Interviewer: The target is a VapC toxin family PIN domain ribonuclease from Acidobacteriota.

Target sequence: MSKWVLDSSAILAALQGEPGAERVEAVIGNSQASAVNIAEVFTKLAEAGQLNKHVLDDFYSLGIEIIDFDTDQARKTAELRPVTKHLGLSLGDRSCLALAMLTKATAVTADGAWKKITFCKVDVIR

Starting minibinder: MSEEEEEIREALEYLKAQIKILARRIVERIESGDSEVTEESIEIGLRILRILIRRFRRLERELEER

In silico complex, binder last:
């Protein structure tokens, strides 16, 4: 079972060579990500004119286990809203955290606001 | 050879194969003349290739230190 769950900012940091990319690279081969976060990553690539079938094939070679978003995750994602409202976390952010909690994994992010999270393990890459 | 060392060697062989496949695909795209192959999309492919290579080198060092 994968020990890390990557949010979209962590994946994008690796793809774009942002600060902290090397920390994501170290765990990416033993990681998972919610399909919601993958949609966010692909959306950013599409906005930049970078999304096509070739790039998708390349992305899949990274070996990130993409996890379908199910009703258990939907419930957990919703339950996280009250305790994360003050941090401004999006649906995608809460989807990542929900998956990490359900799989007892460490959530990996580039967003410093996650340092305040105490209900699961979080690795802030920068 | 320990079970952990065997897992590293298996990961190295997997990564080596993936690196070869991806590098070949990138070259083929450049040579194809396909109008959908943009500089931007090639750049993302190259960044992913770099990630695979860095993982390979990291595991290589781990094995050598054992």

Designer: Nothing here is measured; structures and outcomes alike are computer predictions.

Interviewer: What happens with aspartate in place of the binder's Glu36 and glutamate in place of Ile44?

Designer: The mutant ranks far worse than the starting design, our template. The shorter loop residue loses a backbone hydrogen bond to target Asn52, and position 44, in helix 2, hardly reaches target Gln50 now. A charge probably sits poorly beside the target's nonpolar Leu15.

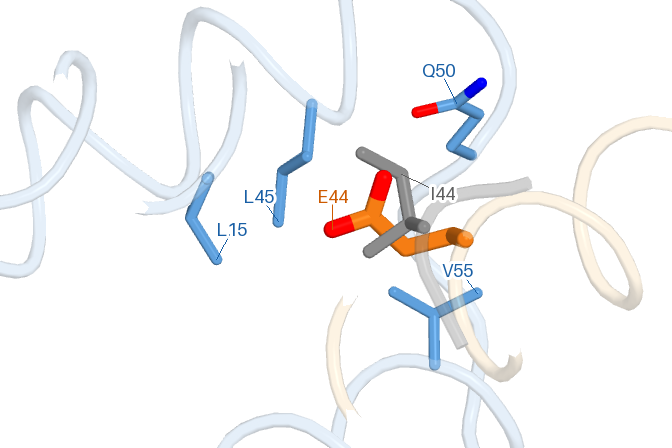
Glutamate (orange) in place of Ile44 (gray), with target Leu15, Gln50 and Val55 (blue). Dashes in these pictures mark polar contacts in a single prediction; only those that persist from model to model count as bonds in the text.

Interviewer: And asparagine in place of Ile48, histidine in place of Arg54 and tyrosine in place of Arg55?

Designer: Computed binding drops sharply, and no reliable pose emerges. In the template, these helix 2 residues meet the target's Leu15, Leu62, Glu25 and Ile28, among others. Polar asparagine may suit the leucines badly.

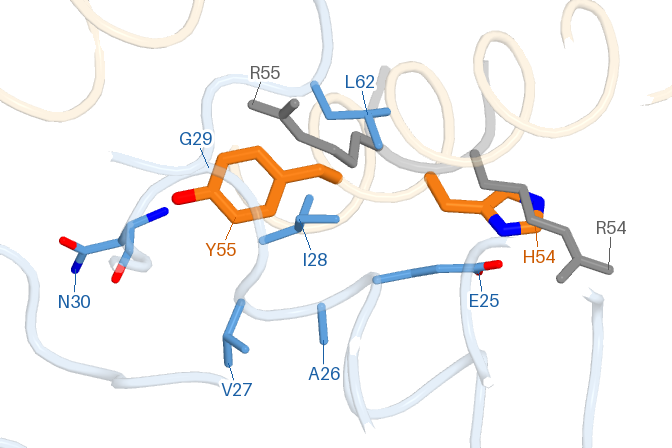
Tyrosine in place of Arg55 and histidine in place of Arg54, with target Glu25, Ile28 and Leu62.

Interviewer: In helix 1, what about methionine in place of Gln18 and lysine in place of Leu22?

Designer: That ranks far worse, with uncertain placement. Gln18 only grazes target Ser61, while Leu22 rests against target Asp58. Lysine might be expected to suit that acid, so the contacts don't explain the loss.

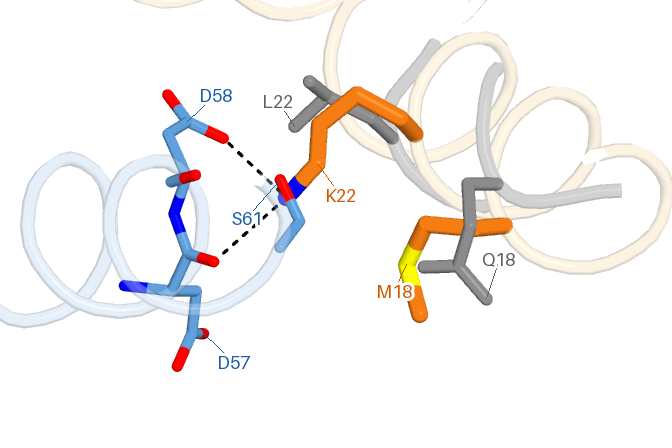
Lysine in place of Leu22 and methionine in place of Gln18, with target Asp58 and Ser61.

Interviewer: Aspartate in place of Gly45, glutamate in place of Arg47 and leucine in place of Ile51?

Designer: Computed binding goes down. Asp45 lands near target Asp58, where like charges probably repel, and Glu47 loses arginine's hold on target Gln16. Leu51 keeps isoleucine's partners, and new contacts elsewhere don't compensate.

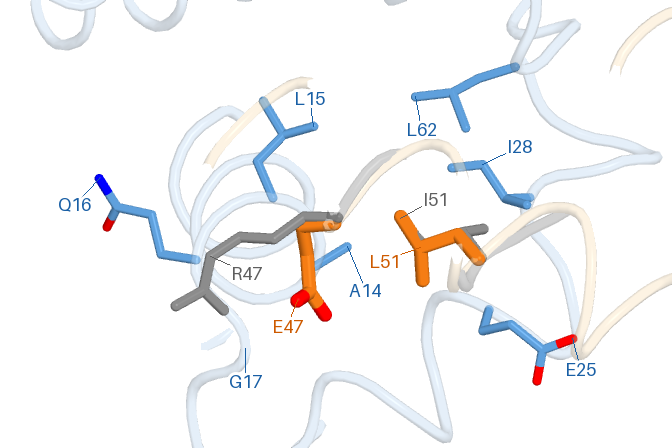
Leucine in place of Ile51 and glutamate in place of Arg47, with target Leu15, Gln16 and Leu62.

Interviewer: How about tyrosine in place of Arg25, with asparagine in place of both Arg29 and Ile48?

Designer: It ranks much worse and has no dependable pose. Both helix 1 arginines form salt bridges with target Asp58, which neutral replacements cannot do. Position 48 also turns polar again, so the causes can't be separated.

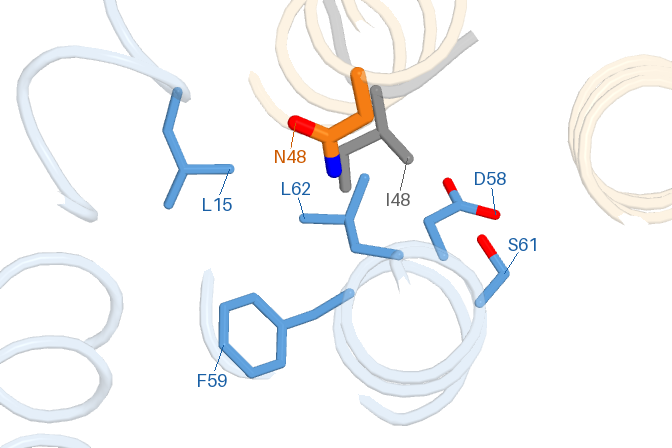
Asparagine in place of Ile48, with target Leu15, Asp58 and Leu62.

Interviewer: Lysine in place of Arg50 and tyrosine in place of Phe56?

Designer: The ranking is about the same, so the template stays. Neither helix 2 position steadily touches the target, before or after. The binder's Arg47 loses its hydrogen bond to the backbone of target Gln16, apparently at little cost.

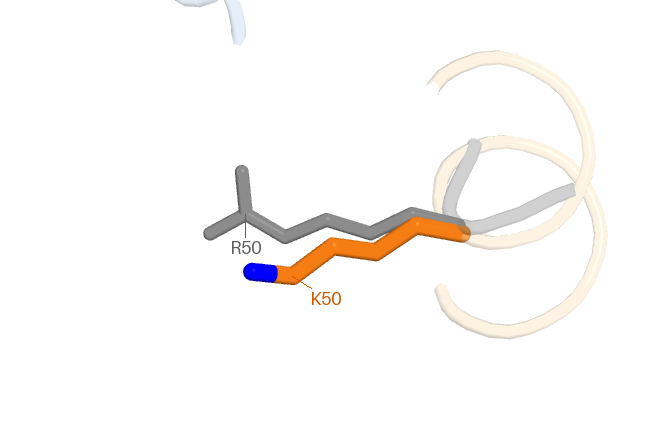
Lysine in place of Arg50, with no target residue close enough to draw.

Interviewer: What of glycine in place of Arg47, lysine in place of Arg55 and tyrosine in place of Arg58?

Designer: Computed binding falls steeply, leaving the pose unresolved. The template's arginines reach target Leu15, Gln16, Ile28, Leu62 and Ala26. Glycine offers no side chain for packing and may loosen helix 2, though any of the replacements could contribute.

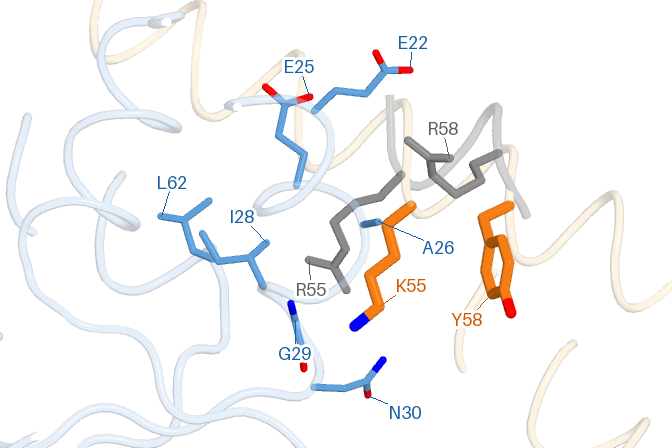
Lysine in place of Arg55 and tyrosine in place of Arg58, with target Ala26, Ile28 and Leu62.

Interviewer: Leucine in place of Glu40, alanine in place of Arg47 and lysine in place of Leu52?

Designer: This mutant ranks far worse and can't be placed reliably. Glu40 normally lies against target Gln50. Alanine probably lacks Arg47's reach toward target Leu15 and Gln16, and lysine brings charge to a nonpolar position near target Ser61.

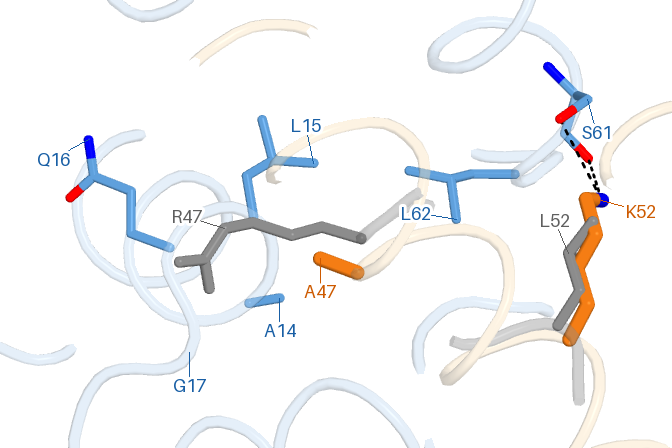
Alanine in place of Arg47 and lysine in place of Leu52, with target Leu15, Gln16 and Ser61.

Interviewer: And proline in place of Glu39 with glycine in place of Arg57?

Designer: Computed binding is essentially unchanged, and neither is kept. Both can destabilize helices, but these helix 2 positions make no lasting target contact in either design, which may explain the tolerance.

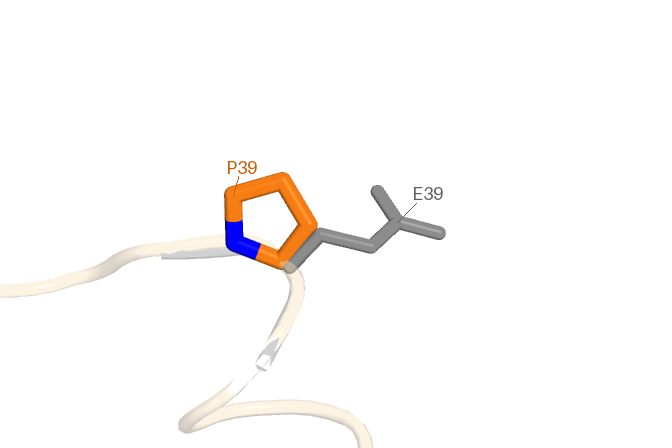
Proline in place of Glu39, with no target residue near enough to show.

Interviewer: Phenylalanine in place of Leu22, valine in place of Ile44 and glutamine in place of Arg54?

Designer: It ranks much worse. The replacements add bulk beside target Asp58, trim a side chain touching target Gln50 and remove the charge paired with target Glu25. Without a trustworthy pose, I can't say which matters.

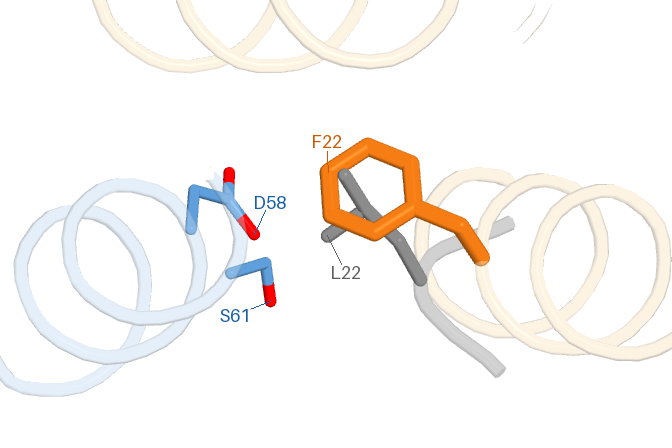
Phenylalanine in place of Leu22, with target Asp58 and Ser61.

Interviewer: What about leucine in place of Gln18 and proline in place of Arg54?

Designer: Computed binding goes far down, with no settled pose. Gln18 has little contact to lose at target Ser61. Proline removes the salt bridge to target Glu25 and, perhaps more importantly, may distort helix 2 at the interface.

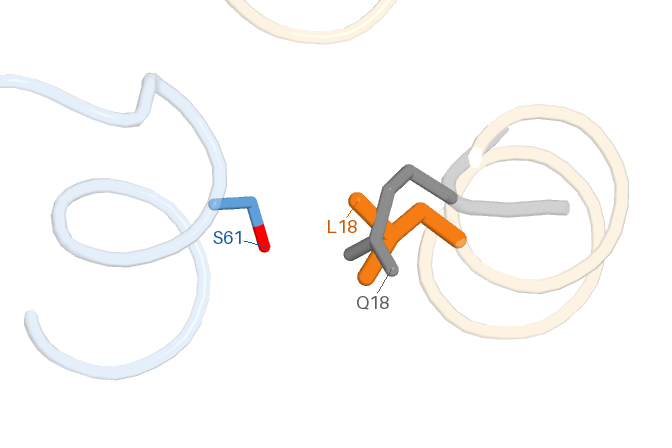
Leucine in place of Gln18, with target Ser61.

Interviewer: Valine in place of Ser41, lysine in place of Arg50 and glutamine in place of Arg58?

Designer: This ranks better and becomes the template. In helix 2, valine presses against target Val55, which serine only skims, plausibly a better nonpolar match. Lys50 has no steady partner, and Gln58 largely lets go of target Ala26. The binder's loop gains contacts from Asp34 and Val37 to target His54, while hydrogen bonds to target Asn52 and Gln16 disappear. No replacement can take sole credit.

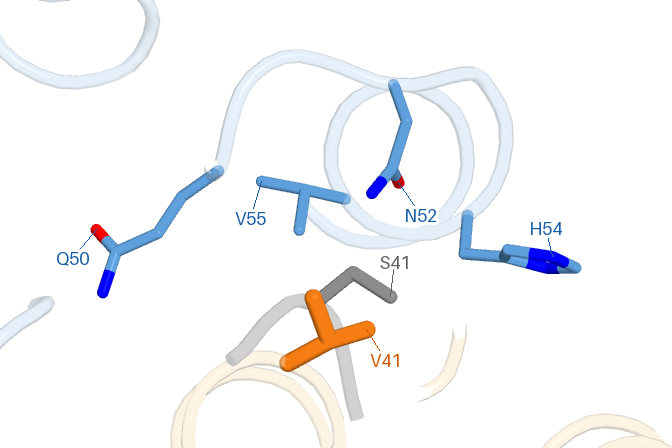
Valine in place of Ser41, with target Asn52, His54 and Val55.

Interviewer: How about serine in place of Arg29, with threonine in place of both Asp34 and Leu52?

Designer: Against the new template, it ranks far worse. Serine loses arginine's salt bridge to target Asp58 and its hydrogen bonds to target His54. Thr34 releases that histidine too, and Thr52 loses target Ser61. Stripping that patch of partners probably explains the drop.

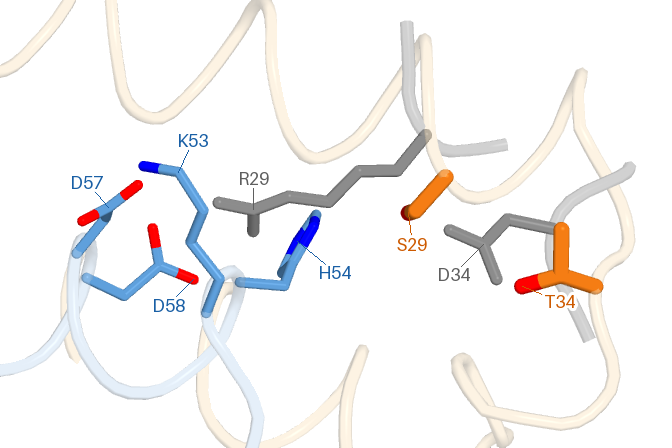
Serine in place of Arg29 and threonine in place of Asp34, with target His54 and Asp58.

Interviewer: Tyrosine in place of Ile44, histidine in place of Ile48 and glutamate in place of Arg54?

Designer: Computed binding plunges, and the pose is uncertain. The isoleucines cover target Val55, Leu15 and Leu62, where larger, more polar rings may fit poorly. Glutamate would also face a like charge at target Glu25.

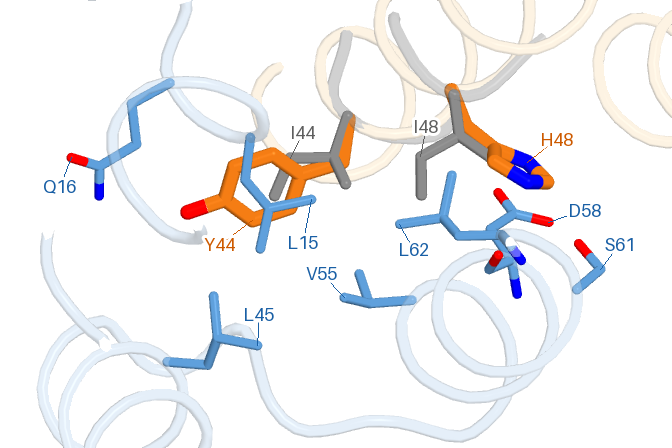
Tyrosine in place of Ile44 and histidine in place of Ile48, with target Leu15, Val55 and Leu62.

Interviewer: And leucine in place of Ile8, valine in place of Ile48 and isoleucine in place of Arg54?

Designer: Computed binding goes up, and all three enter the template. Leu8, in helix 1, stays off the interface. Val48 keeps target Asp58 and Leu62 but gives up Leu15, which the binder's Ile44 picks up. Ile54 lies against target Glu25, so arginine's salt bridge there is dispensable in this combination. Compact nonpolar side chains may let helix 2 sit better, but their separate effects are unknown.

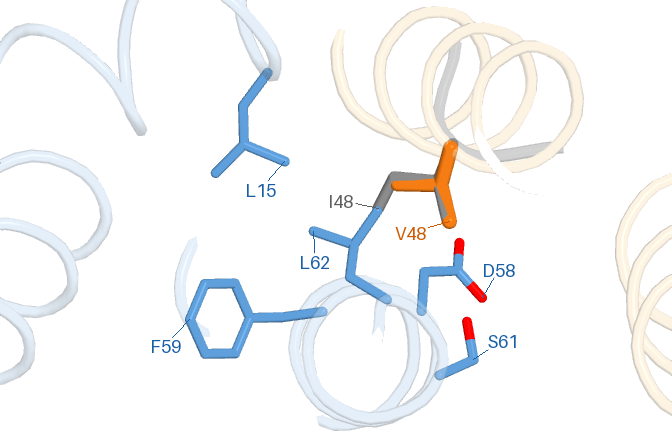
Valine in place of Ile48, with target Leu15, Asp58 and Leu62.

Interviewer: Leucine in place of Asp34, arginine in place of Val48 and valine in place of Ile51?

Designer: The mutant ranks far worse, without a credible pose. Leucine can't reproduce Asp34's hydrogen bond to target His54. Arginine may crowd target Leu62 despite the nearby acid, and valine shortens another side chain touching that leucine.

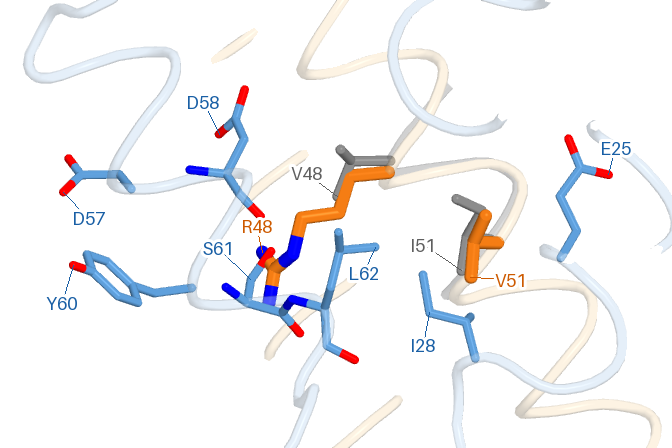
Arginine in place of Val48 and valine in place of Ile51, overlaid on the template's pose, with target Glu25, Asp58 and Leu62.

Interviewer: What of leucine in place of Arg25, glutamate in place of Arg29 and proline in place of Ile44?

Designer: Computed binding drops heavily, and placement is unreliable. Target Asp58 loses its arginine partners and would face an acid instead. Proline may also bend helix 2 where it covers target Leu15 and Val55.

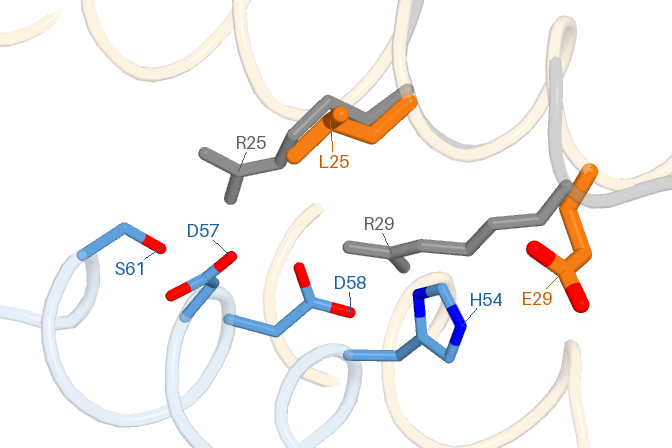
Glutamate in place of Arg29 and leucine in place of Arg25, overlaid on the template's pose, with target His54 and Asp58.

Interviewer: Serine in place of both Arg29 and Leu52, with arginine in place of Gly45?

Designer: It ranks worse. Arg45 makes its own salt bridge to target Asp58, but neither serine holds the target, and the binder's Ile44 leaves target Leu15. The new bridge may partly substitute for Arg29, without restoring its grip on target His54.

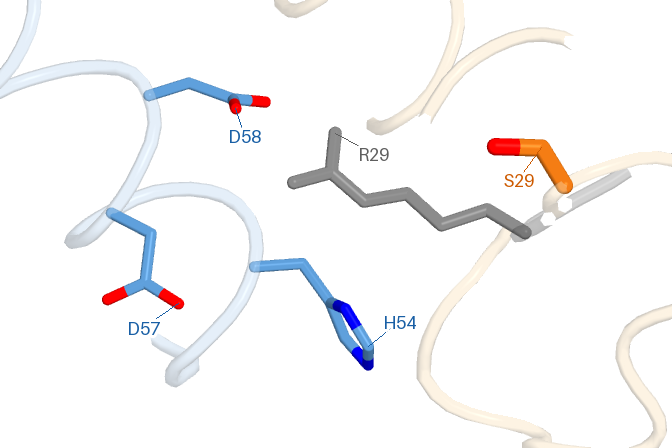
Serine in place of Arg29, with target His54, Asp57 and Asp58.

Interviewer: And lysine in place of Gln18 with isoleucine in place of Arg55?

Designer: That ranks better, and both are kept. The longer lysine reaches target Ser61, lying against it and hydrogen bonding to its backbone. Isoleucine gives up a hydrogen bond to the backbone of target Leu62, but keeps target Gly29 and adds its nonpolar neighbour Ile28. Either replacement, or both, could account for the gain.

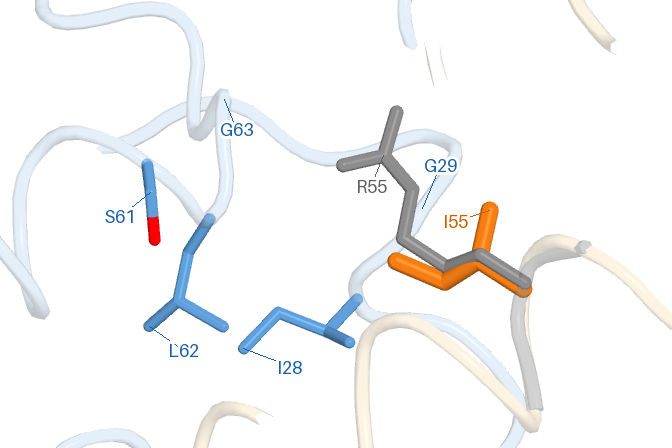
Isoleucine in place of Arg55, with target Ile28, Gly29 and Leu62.

Interviewer: Which design comes out best overall?

Designer: That last mutant, which ranks far better than the start and has a confidently predicted interface. It carries Leu8, Lys18, Val41, Val48, Lys50, Ile54, Ile55 and Gln58.

Final sequence: MSEEEEELREALEYLKAKIKILARRIVERIESGDSEVTEEVIEIGLRVLKILIIIFRQLERELEER

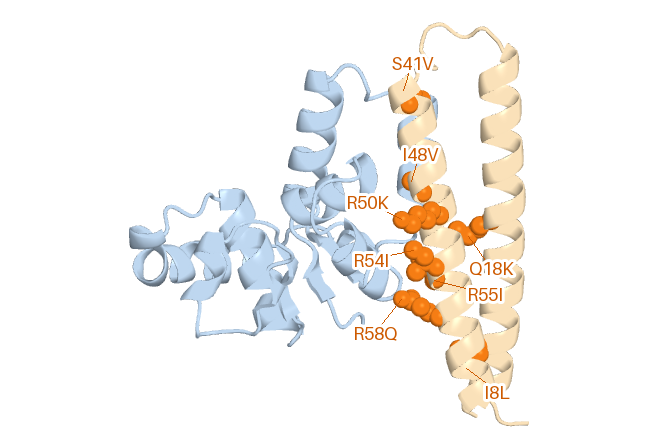
The final complex, with the target pale blue, the binder pale orange and side chains that differ from the start as orange spheres.

Interviewer: So what does this target want from a binder?

Designer: The predictions favor branched nonpolar side chains along helix 2. The binder's Val41, Ile44, Val48, Ile51 and Ile55 cover the target's Val55, Leu15, Leu62 and Ile28. Beside that strip, they favor long positive side chains: Arg25 and Arg29 at target Asp58, Lys18 at target Ser61, and Lys50, which in the final model pairs with target Glu25 alongside the binder's Ile54. Target His54 takes hydrogen bonds from the binder's Arg29 and Asp34.

They disfavor acids facing target Asp58 or Glu25, polar or bulky residues at binder positions 44 and 48, losing Arg29 or Arg47, and proline where helix 2 meets the target. Because the replacements come in groups, each of these preferences remains an inference.